# Editing an antibody against Empedobacter TonB

A lone phenylalanine was the only aromatic residue in a largely helical site otherwise rich in lysines, acidic residues and aliphatic side chains. The site belonged to the energy transducer TonB from Empedobacter, and the binder was an antibody Fv. Every structure and every effect on binding described here was predicted by computation, not measured.

Target sequence: MKRLILISGIFLSQFLFAQKIYTKNQVDKEPTFSACNNRIDEQCFSKKLISELTKKLSDFLVTLPKGVYKSTINFTINEDGKFTNYKYSGNKKLGEESVNALKIIMLKQEKNKVKVIPANIKGKAVKMSYSLPVNIKIDA

Starting design: VH: EVQLVESGGGLVQPGKSLKLSCEASGFTFSEYVMHWVRQAPGRGLESVAYINHDSSKIKYADAVKGRFTVSRDNAKNLLFLQMNILKSEDTAMYYCARQYRNFLYWGQGTMVTVSS VL: DIQMTQSPSSLPASLGDRVTINCQASQDTDYKVNWYQQKPGKAPKLLIYYTVLLEDGVPSRFSGSGSGRDSSFTISSLESEDIGSYYCQQQDVLKFTFGPGTKLEIK

Predicted structure:
Amino acid sequence: MKRLILISGIFLSQFLFAQKIYTKNQVDKEPTFSACNNRIDEQCFSKKLISELTKKLSDFLVTLPKGVYKSTINFTINEDGKFTNYKYSGNKKLGEESVNALKIIMLKQEKNKVKVIPANIKGKAVKMSYSLPVNIKIDA
Amino acid sequence: EVQLVESGGGLVQPGKSLKLSCEASGFTFSEYVMHWVRQAPGRGLESVAYINHDSSKIKYADAVKGRFTVSRDNAKNLLFLQMNILKSEDTAMYYCARQYRNFLYWGQGTMVTVSS
Amino acid sequence: DIQMTQSPSSLPASLGDRVTINCQASQDTDYKVNWYQQKPGKAPKLLIYYTVLLEDGVPSRFSGSGSGRDSSFTISSLESEDIGSYYCQQQDVLKFTFGPGTKLEIK
Repeated sequence: MKRLILISGIFLSQFLFAQKIYTKNQVDKEPTFSACNNRIDEQCFSKKLISELTKKLSDFLVTLPKGVYKSTINFTINEDGKFTNYKYSGNKKLGEESVNALKIIMLKQEKNKVKVIPANIKGKAVKMSYSLPVNIKIDA
Repeated sequence: EVQLVESGGGLVQPGKSLKLSCEASGFTFSEYVMHWVRQAPGRGLESVAYINHDSSKIKYADAVKGRFTVSRDNAKNLLFLQMNILKSEDTAMYYCARQYRNFLYWGQGTMVTVSS
Repeated sequence: DIQMTQSPSSLPASLGDRVTINCQASQDTDYKVNWYQQKPGKAPKLLIYYTVLLEDGVPSRFSGSGSGRDSSFTISSLESEDIGSYYCQQQDVLKFTFGPGTKLEIK
């Protein structure tokens, strides 16, 4: 009886720890696209995300008056490389549209079998929080 | 609360003119692209015109080019549609619509009937 | 210019049915298809945007899917309040193009 209860308690405790979300300073390797892996350019992942996001936002940007628009998109990159828990801060229109555009970008990449390599600690995949700044200036 | 209230519809003879108005409230009108969309009785939705924030970009459906003019008065929160040389095929409910991101929020519409 | 087709044009269905409406554009939509519901005598209401995303406050029985030139809209279990016309719509920059519509009726 005691040994069975102890085994159940151990499994429950270990399951709870497996749900931790790390920050970039706590992981051995940050998330990346498979095409970016082992590249010298440490910004390959973020540059590709921003490039795709800017393309997707082009029609939306036409709807904005002149000005400076800033938003930060926050999400979790899971152990399977999928993005979850989207939220934003800063400009509402830009933040909402950027979250939606990013969801669609990731859906398209999954369908095209573009793989996101998750963050890891000692080779084990972990969840990591990610912050993507989006800064747009509309001149005309 | 966001509101779009169209007015100026009615019965009119072919070849005549009519001016529609849309009064906007509950949002900063001058920050939004605005649209006119129409629906003939028992038919589907058809884009008529759009106008951006400062009127620097305006487009019309081919069926209304040269006859219809969209304009806005940002100081009064008004969108207009001047309809000239009306034809029976222009008979429709006309909706004022606000573009938000990539989709539309709609007013209740005003009916235009072109009949002899 | 983008051309949009939509099928079927009329769809009689029973309560509880799974209903699917299809939309095809003349060009790749790039996931920029929206779906509107128009109840009789009312203005259109947004249900689905970006082909697959559900508008806030819209019941989860509504869904969208598609890629390329093809999109579809699904009601998983039809309810009596779902009577009306359904329109797909695509945006090209500021130009909005609507499908011809599907009239959904309870038989």

Residues were numbered sequentially along each chain, not by an antibody scheme. Antibody residues carry the label heavy or light, and all others belong to the target. A script made each candidate by editing the incumbent, the best design up to that point.

## 1. Heavy R101G + light L94G

With heavy R101G + light L94G, predicted affinity stayed about level, and the starting design remained the incumbent. Heavy R101, in CDR-H3, had rested against target F60 and formed salt bridges with E96 and E97. Glycine only grazed F60 and E97. In CDR-L3, light G94 gave up the leucine's contact with target V62.

Elsewhere, the backbone of heavy E31 gained a hydrogen bond to target K93, while that of light V93 lost its bond to D59. The arginine's salt bridges may have been worth little overall, since charged groups must shed water to pair up, although the edits could also have offset each other.

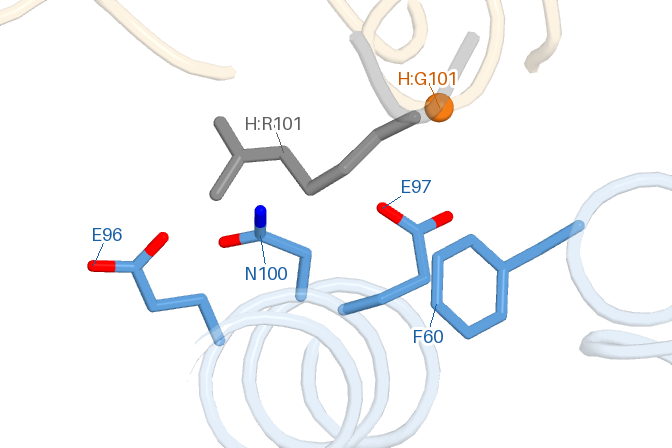
Heavy R101G, with the old side chain in gray, the new residue in orange and target F60, E96, E97 and N100 in blue. Dashes in these pictures mark polar contacts in a single prediction; the description keeps to bonds found in a majority of the models.

## 2. Heavy E31P + light Y31K

Heavy E31P + light Y31K came out far behind in the prediction and was discarded. Heavy E31, in CDR-H1, had touched target P65, while light Y31, in CDR-L1, had lain across I104, L107 and K108.

The candidate could not be placed reliably on the target, so its new contacts were unknown. A lysine would plausibly cover the hydrophobic I104 and L107 less well than a ring and be repelled by K108. Proline could also have strained the heavy-chain loop.

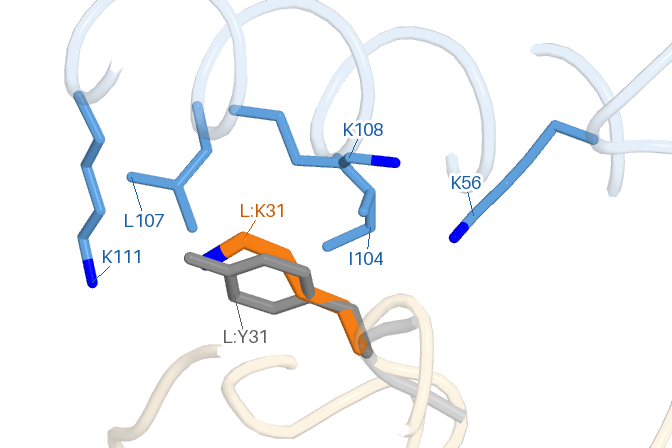
Light Y31K, overlaid on the incumbent's pose, with target K56, I104, L107, K108 and K111.

## 3. Light T51K + light L53F

Light T51K + light L53F, both in CDR-L2, was predicted to bind better and became the incumbent. Light position 51 made no lasting target contact before or after. Light L53 had packed against target N100 and I104, and phenylalanine kept those contacts while reaching K103.

The broader ring was the likelier contributor, because an aromatic face can cover both a branched side chain and the hydrocarbon stem of a lysine, but neither edit was tested alone. Other contacts adjusted too: heavy R101 gained a hydrogen bond to target N100, and light Y31 lost touch with L107.

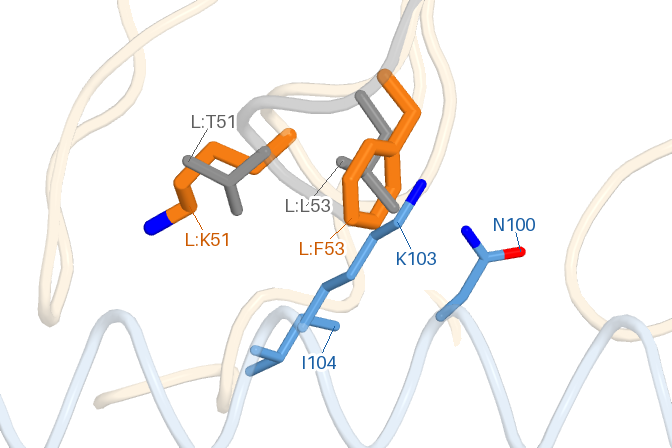
Light L53F and light T51K with target N100, K103 and I104.

## 4. Heavy E31D + light Y49L + light Y50F

After heavy E31D + light Y49L + light Y50F, predicted affinity fell steeply, and the incumbent stood. Light Y50, in CDR-L2, had hydrogen-bonded to target E97 and packed against E97 and I104. Its framework neighbor, light Y49, had only skimmed N100, and heavy E31 had met P65.

No dependable pose emerged. Phenylalanine lacks the hydroxyl needed for the bond to E97, which offered one explanation, though the accompanying edits could have mattered as much.

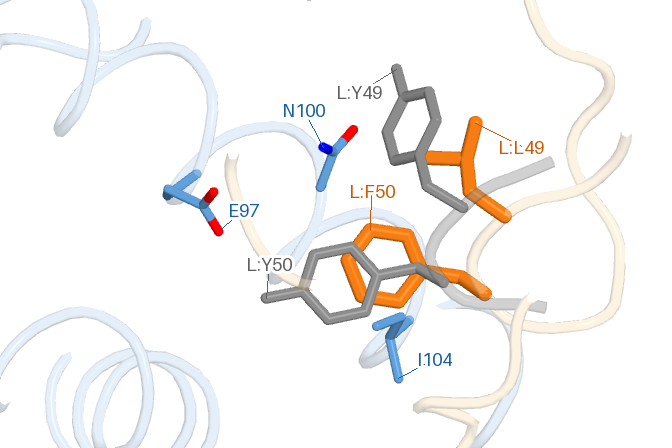
Light Y50F and light Y49L with target E97, N100 and I104.

## 5. Heavy H53T + light Y50Q + light F53L

Heavy H53T + light Y50Q + light F53L was far inferior by the score and was not kept. In CDR-H2, heavy T53 retained only a trace of the histidine's contact with target P65. Light Q50 still touched I104 but hydrogen-bonded to N100 instead of E97. The restored light L53 had no stable contact where the ring had covered N100, K103 and I104.

The antibody shifted, bringing other CDR-H2 residues onto target T63 and P65 while heavy Y100 lost its hold on K93 and E96. The CDR-L2 rings may therefore have helped set the orientation of the whole Fv.

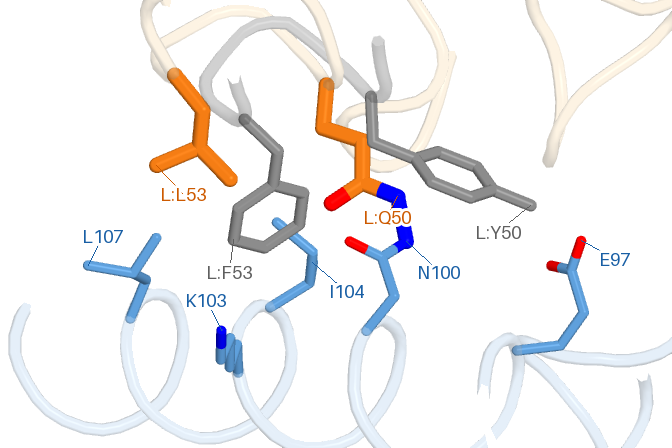
Light Y50Q and light F53L with target E97, N100, K103, I104 and L107.

## 6. Heavy Y100H + light D30Y + light F53W

The candidate carrying heavy Y100H + light D30Y + light F53W was predicted to bind much worse, leaving the incumbent in place. Heavy Y100, in CDR-H3, had packed against target K93 and E96 and hydrogen-bonded to the latter. Light D30, in CDR-L1, had formed salt bridges with K56 and K108.

Without a trustworthy pose, the causes could only be inferred. Histidine has a shorter reach than tyrosine, light Y30 offered the lysines no negative charge, and tryptophan may have been too bulky for the place light F53 had occupied.

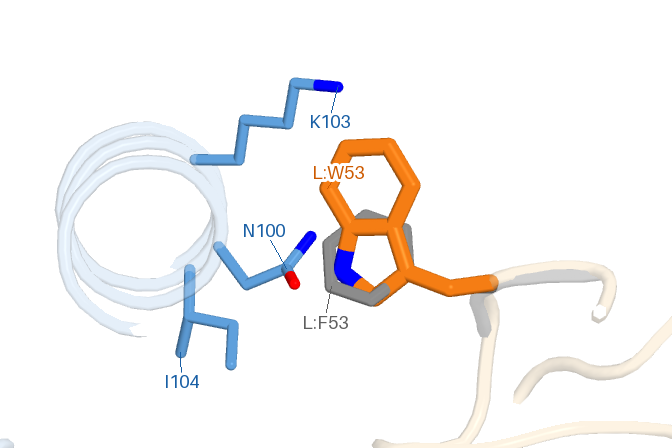
Light F53W, superimposed on the incumbent's pose, with target N100, K103 and I104.

## 7. Heavy Y32D

With heavy Y32D, predicted affinity rose, and the edit was carried forward. The CDR-H1 tyrosine had leaned on target K93, whereas aspartate formed a salt bridge with it.

Because this edit stood alone, the gain could be assigned to it. The lysine apparently suited an opposite charge better than a ring. Heavy R98 now also lay close to K93, a like-charge pairing that the aspartate may have softened.

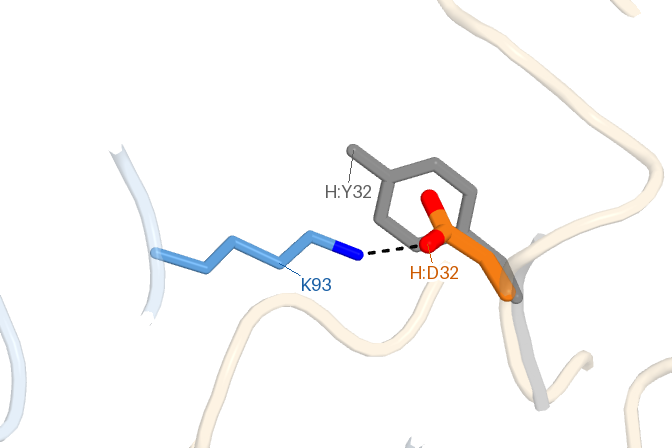
Heavy Y32D with target K93.

## 8. Heavy H53N + heavy Y100Q + light L94G

Heavy H53N + heavy Y100Q + light L94G finished far behind the incumbent in the prediction and was dropped. Heavy N53 preserved the contact with target P65, and light G94 only brushed D59 and V62. Heavy Q100 kept none of the tyrosine's interactions with K93 and E96.

Heavy R101 also stopped packing against target F60 and E96, and new CDR-H2 hydrogen bonds to the backbone of V62 and T63 did not compensate. Since light L94G had been tolerated in candidate 1, the loss of heavy Y100 was the leading suspect.

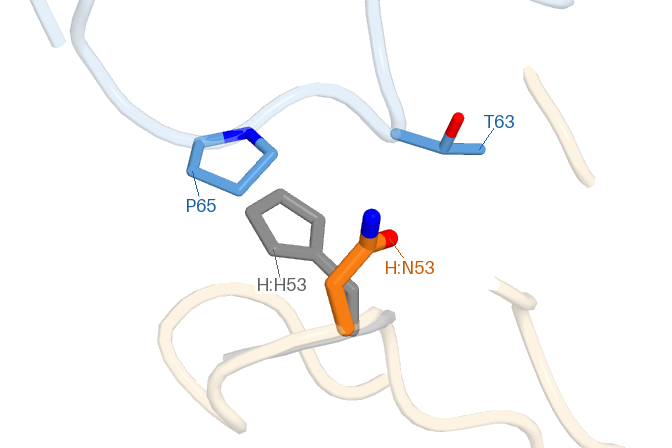
Heavy H53N with target T63 and P65, the incumbent overlaid on the candidate's pose.

## 9. Heavy R101E + light Y31F

Heavy R101E + light Y31F sent predicted affinity sharply down, and neither edit was retained. There was no reliable pose to inspect. Heavy R101 had paired with target E96 and E97, so a glutamate there would have faced its own charge. Repulsion fitted better than the mere loss of arginine, given the result with glycine in candidate 1.

Light F31 kept the ring that had met target I104 and K108, but a cost from its missing hydroxyl could not be excluded.

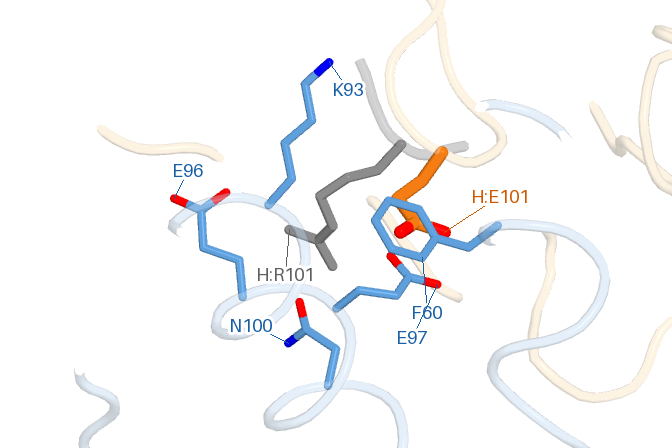
Heavy R101E, placed on the incumbent's pose, with target F60, K93, E96, E97 and N100.

## 10. Heavy D32Y + heavy R101P + light F53M

Heavy D32Y + heavy R101P + light F53M proved inferior by the score, so the incumbent held. Heavy Y32 traded the salt bridge to target K93 for simple packing, reversing the edit of candidate 7. Heavy P101 still touched F60 and E97 but lacked the arginine's polar bonds. Light M53 reached K103 and I104 but not N100.

The reversal probably explained some of the decline, while the shares of proline and methionine remained unresolved.

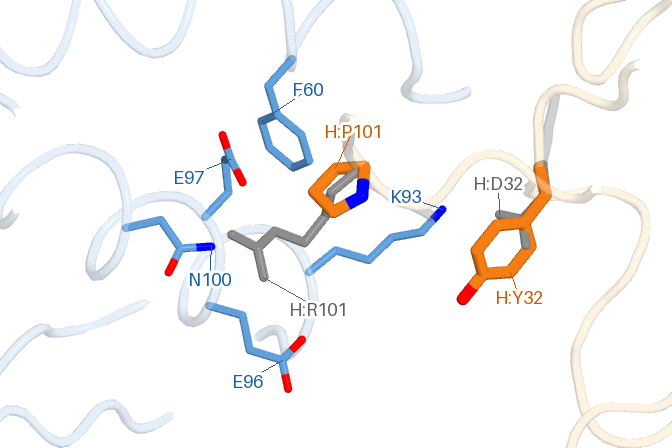
Heavy R101P and heavy D32Y with target F60, K93, E96, E97 and N100.

## 11. Heavy R98G + light Y31H + light Y50L

Heavy R98G + light Y31H + light Y50L was predicted to bind far worse and was set aside. Heavy G98, in CDR-H3, removed the positive charge near target K93. Light H31 kept K108 but touched L107 in place of I104, and light L50 packed against N100 and I104 with no bond to E97.

As in candidate 5, the pose moved, CDR-H2 gained contacts, and heavy Y100 came away from target K93 and E96. Both candidates had replaced light Y50, suggesting that this tyrosine helped anchor the pose. Any benefit from relieving the charge repulsion was hidden.

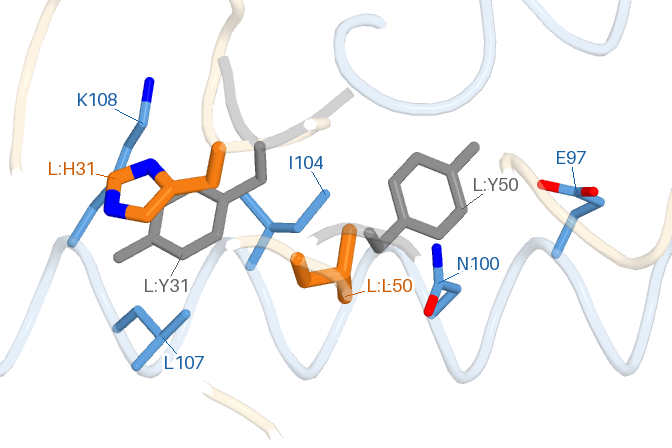
Light Y50L and light Y31H with target E97, N100, I104, L107 and K108.

## 12. Heavy R101L + heavy F103R + light K32A

Heavy R101L + heavy F103R + light K32A came out ahead in the prediction and took over as incumbent. Heavy L101 surrendered the arginine's salt bridges and hydrogen bond but packed against target F60, K93, E96 and E97. Further along CDR-H3, heavy R103 formed a salt bridge with E96, where phenylalanine had made no consistent contact.

In CDR-L1, light A32 lost the lysine's salt bridge to target D59. Meanwhile light D30 regained a backbone hydrogen bond to K56, and heavy R98 no longer crowded K93. CDR-H3 may have profited from dividing the work, with leucine covering nonpolar surface and arginine supplying charge from another position, but no edit was isolated.

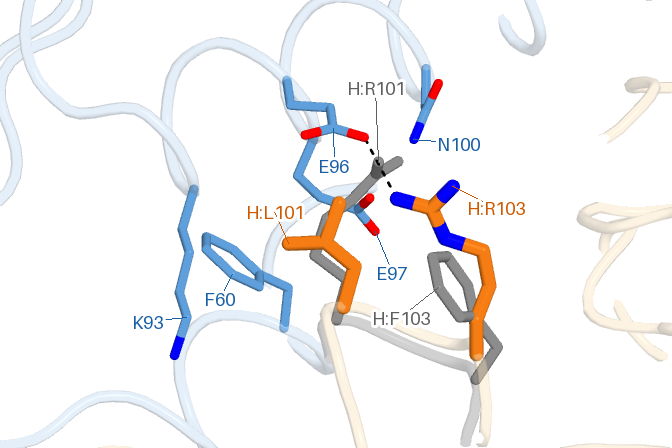
Heavy R101L and heavy F103R with target F60, K93, E96, E97 and N100.

## 13. Heavy N52F

Heavy N52F left predicted affinity essentially unchanged and was not adopted. The CDR-H2 asparagine had no persistent target contact, while phenylalanine reached V62. Although the pairing was chemically reasonable, it brought no clear gain, and the contacts did not show why.

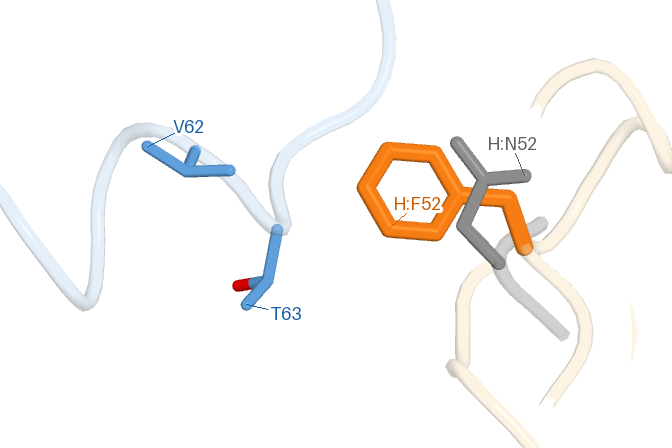
Heavy N52F with target V62 and T63.

## 14. Heavy L101I + light V93T

Heavy L101I + light V93T roughly tied with the incumbent by the score and did not replace it. Heavy I101 touched the same target residues as leucine, suggesting that the exact branching mattered little. In CDR-L3, light T93 kept the valine's contact with V62 and exchanged packing against D59 for a hydrogen bond. That bond may simply have replaced one to water.

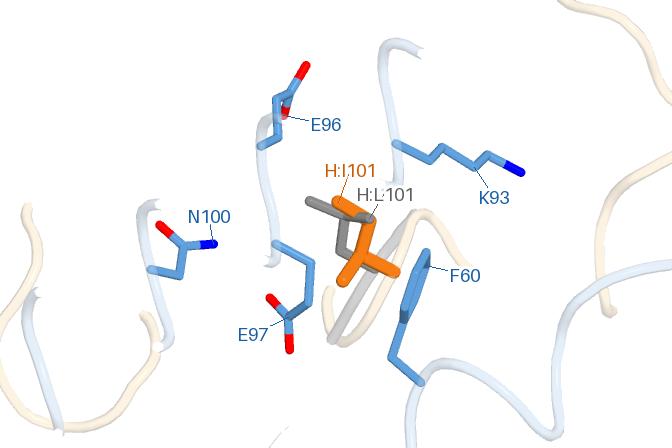
Heavy L101I with target F60, K93, E96, E97 and N100.

## The resulting design

Candidate 12 was the best overall and was predicted to bind far better than the start. It carried heavy Y32D + heavy R101L + heavy F103R + light K32A + light T51K + light L53F, and its interface was modelled with confidence.

Final sequence: VH: EVQLVESGGGLVQPGKSLKLSCEASGFTFSEDVMHWVRQAPGRGLESVAYINHDSSKIKYADAVKGRFTVSRDNAKNLLFLQMNILKSEDTAMYYCARQYLNRLYWGQGTMVTVSS VL: DIQMTQSPSSLPASLGDRVTINCQASQDTDYAVNWYQQKPGKAPKLLIYYKVFLEDGVPSRFSGSGSGRDSSFTISSLESEDIGSYYCQQQDVLKFTFGPGTKLEIK

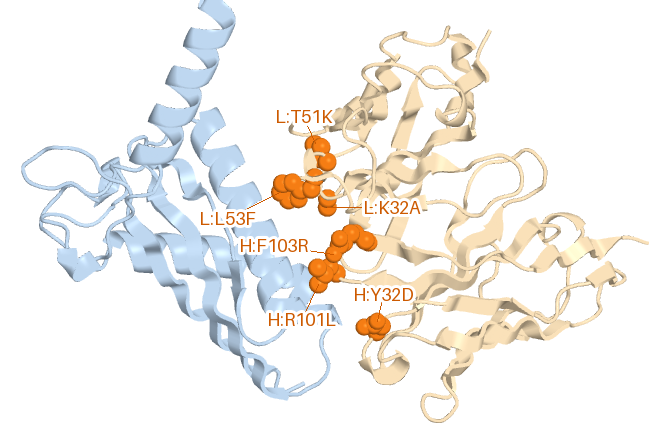
The whole final complex, with the target in pale blue, the antibody in pale orange and side chains that differ from the start as orange spheres.

## What this target wanted

The predictions favored charge matching and close packing along the target helix running through K93 to K108. On the heavy chain, that meant aspartate at 32 facing target K93, the only gain traced to a single edit. It also meant tyrosine at heavy 100 against K93 and E96, and leucine or isoleucine at heavy 101 against F60, accompanied by arginine at heavy 103 for E96.

On the light chain, they favored tyrosine at 50 bonded to target E97, phenylalanine at 53 over N100, K103 and I104, tyrosine at 31 against I104 and K108, and aspartate at 30 paired with K56 and K108.

The predictions argued against replacing heavy Y100, light Y31 or light Y50. Every candidate that did so fell far behind, though always with other edits present. An acidic side chain at heavy 101 looked similarly unpromising, and extra bulk against target V62 offered no clear predicted benefit.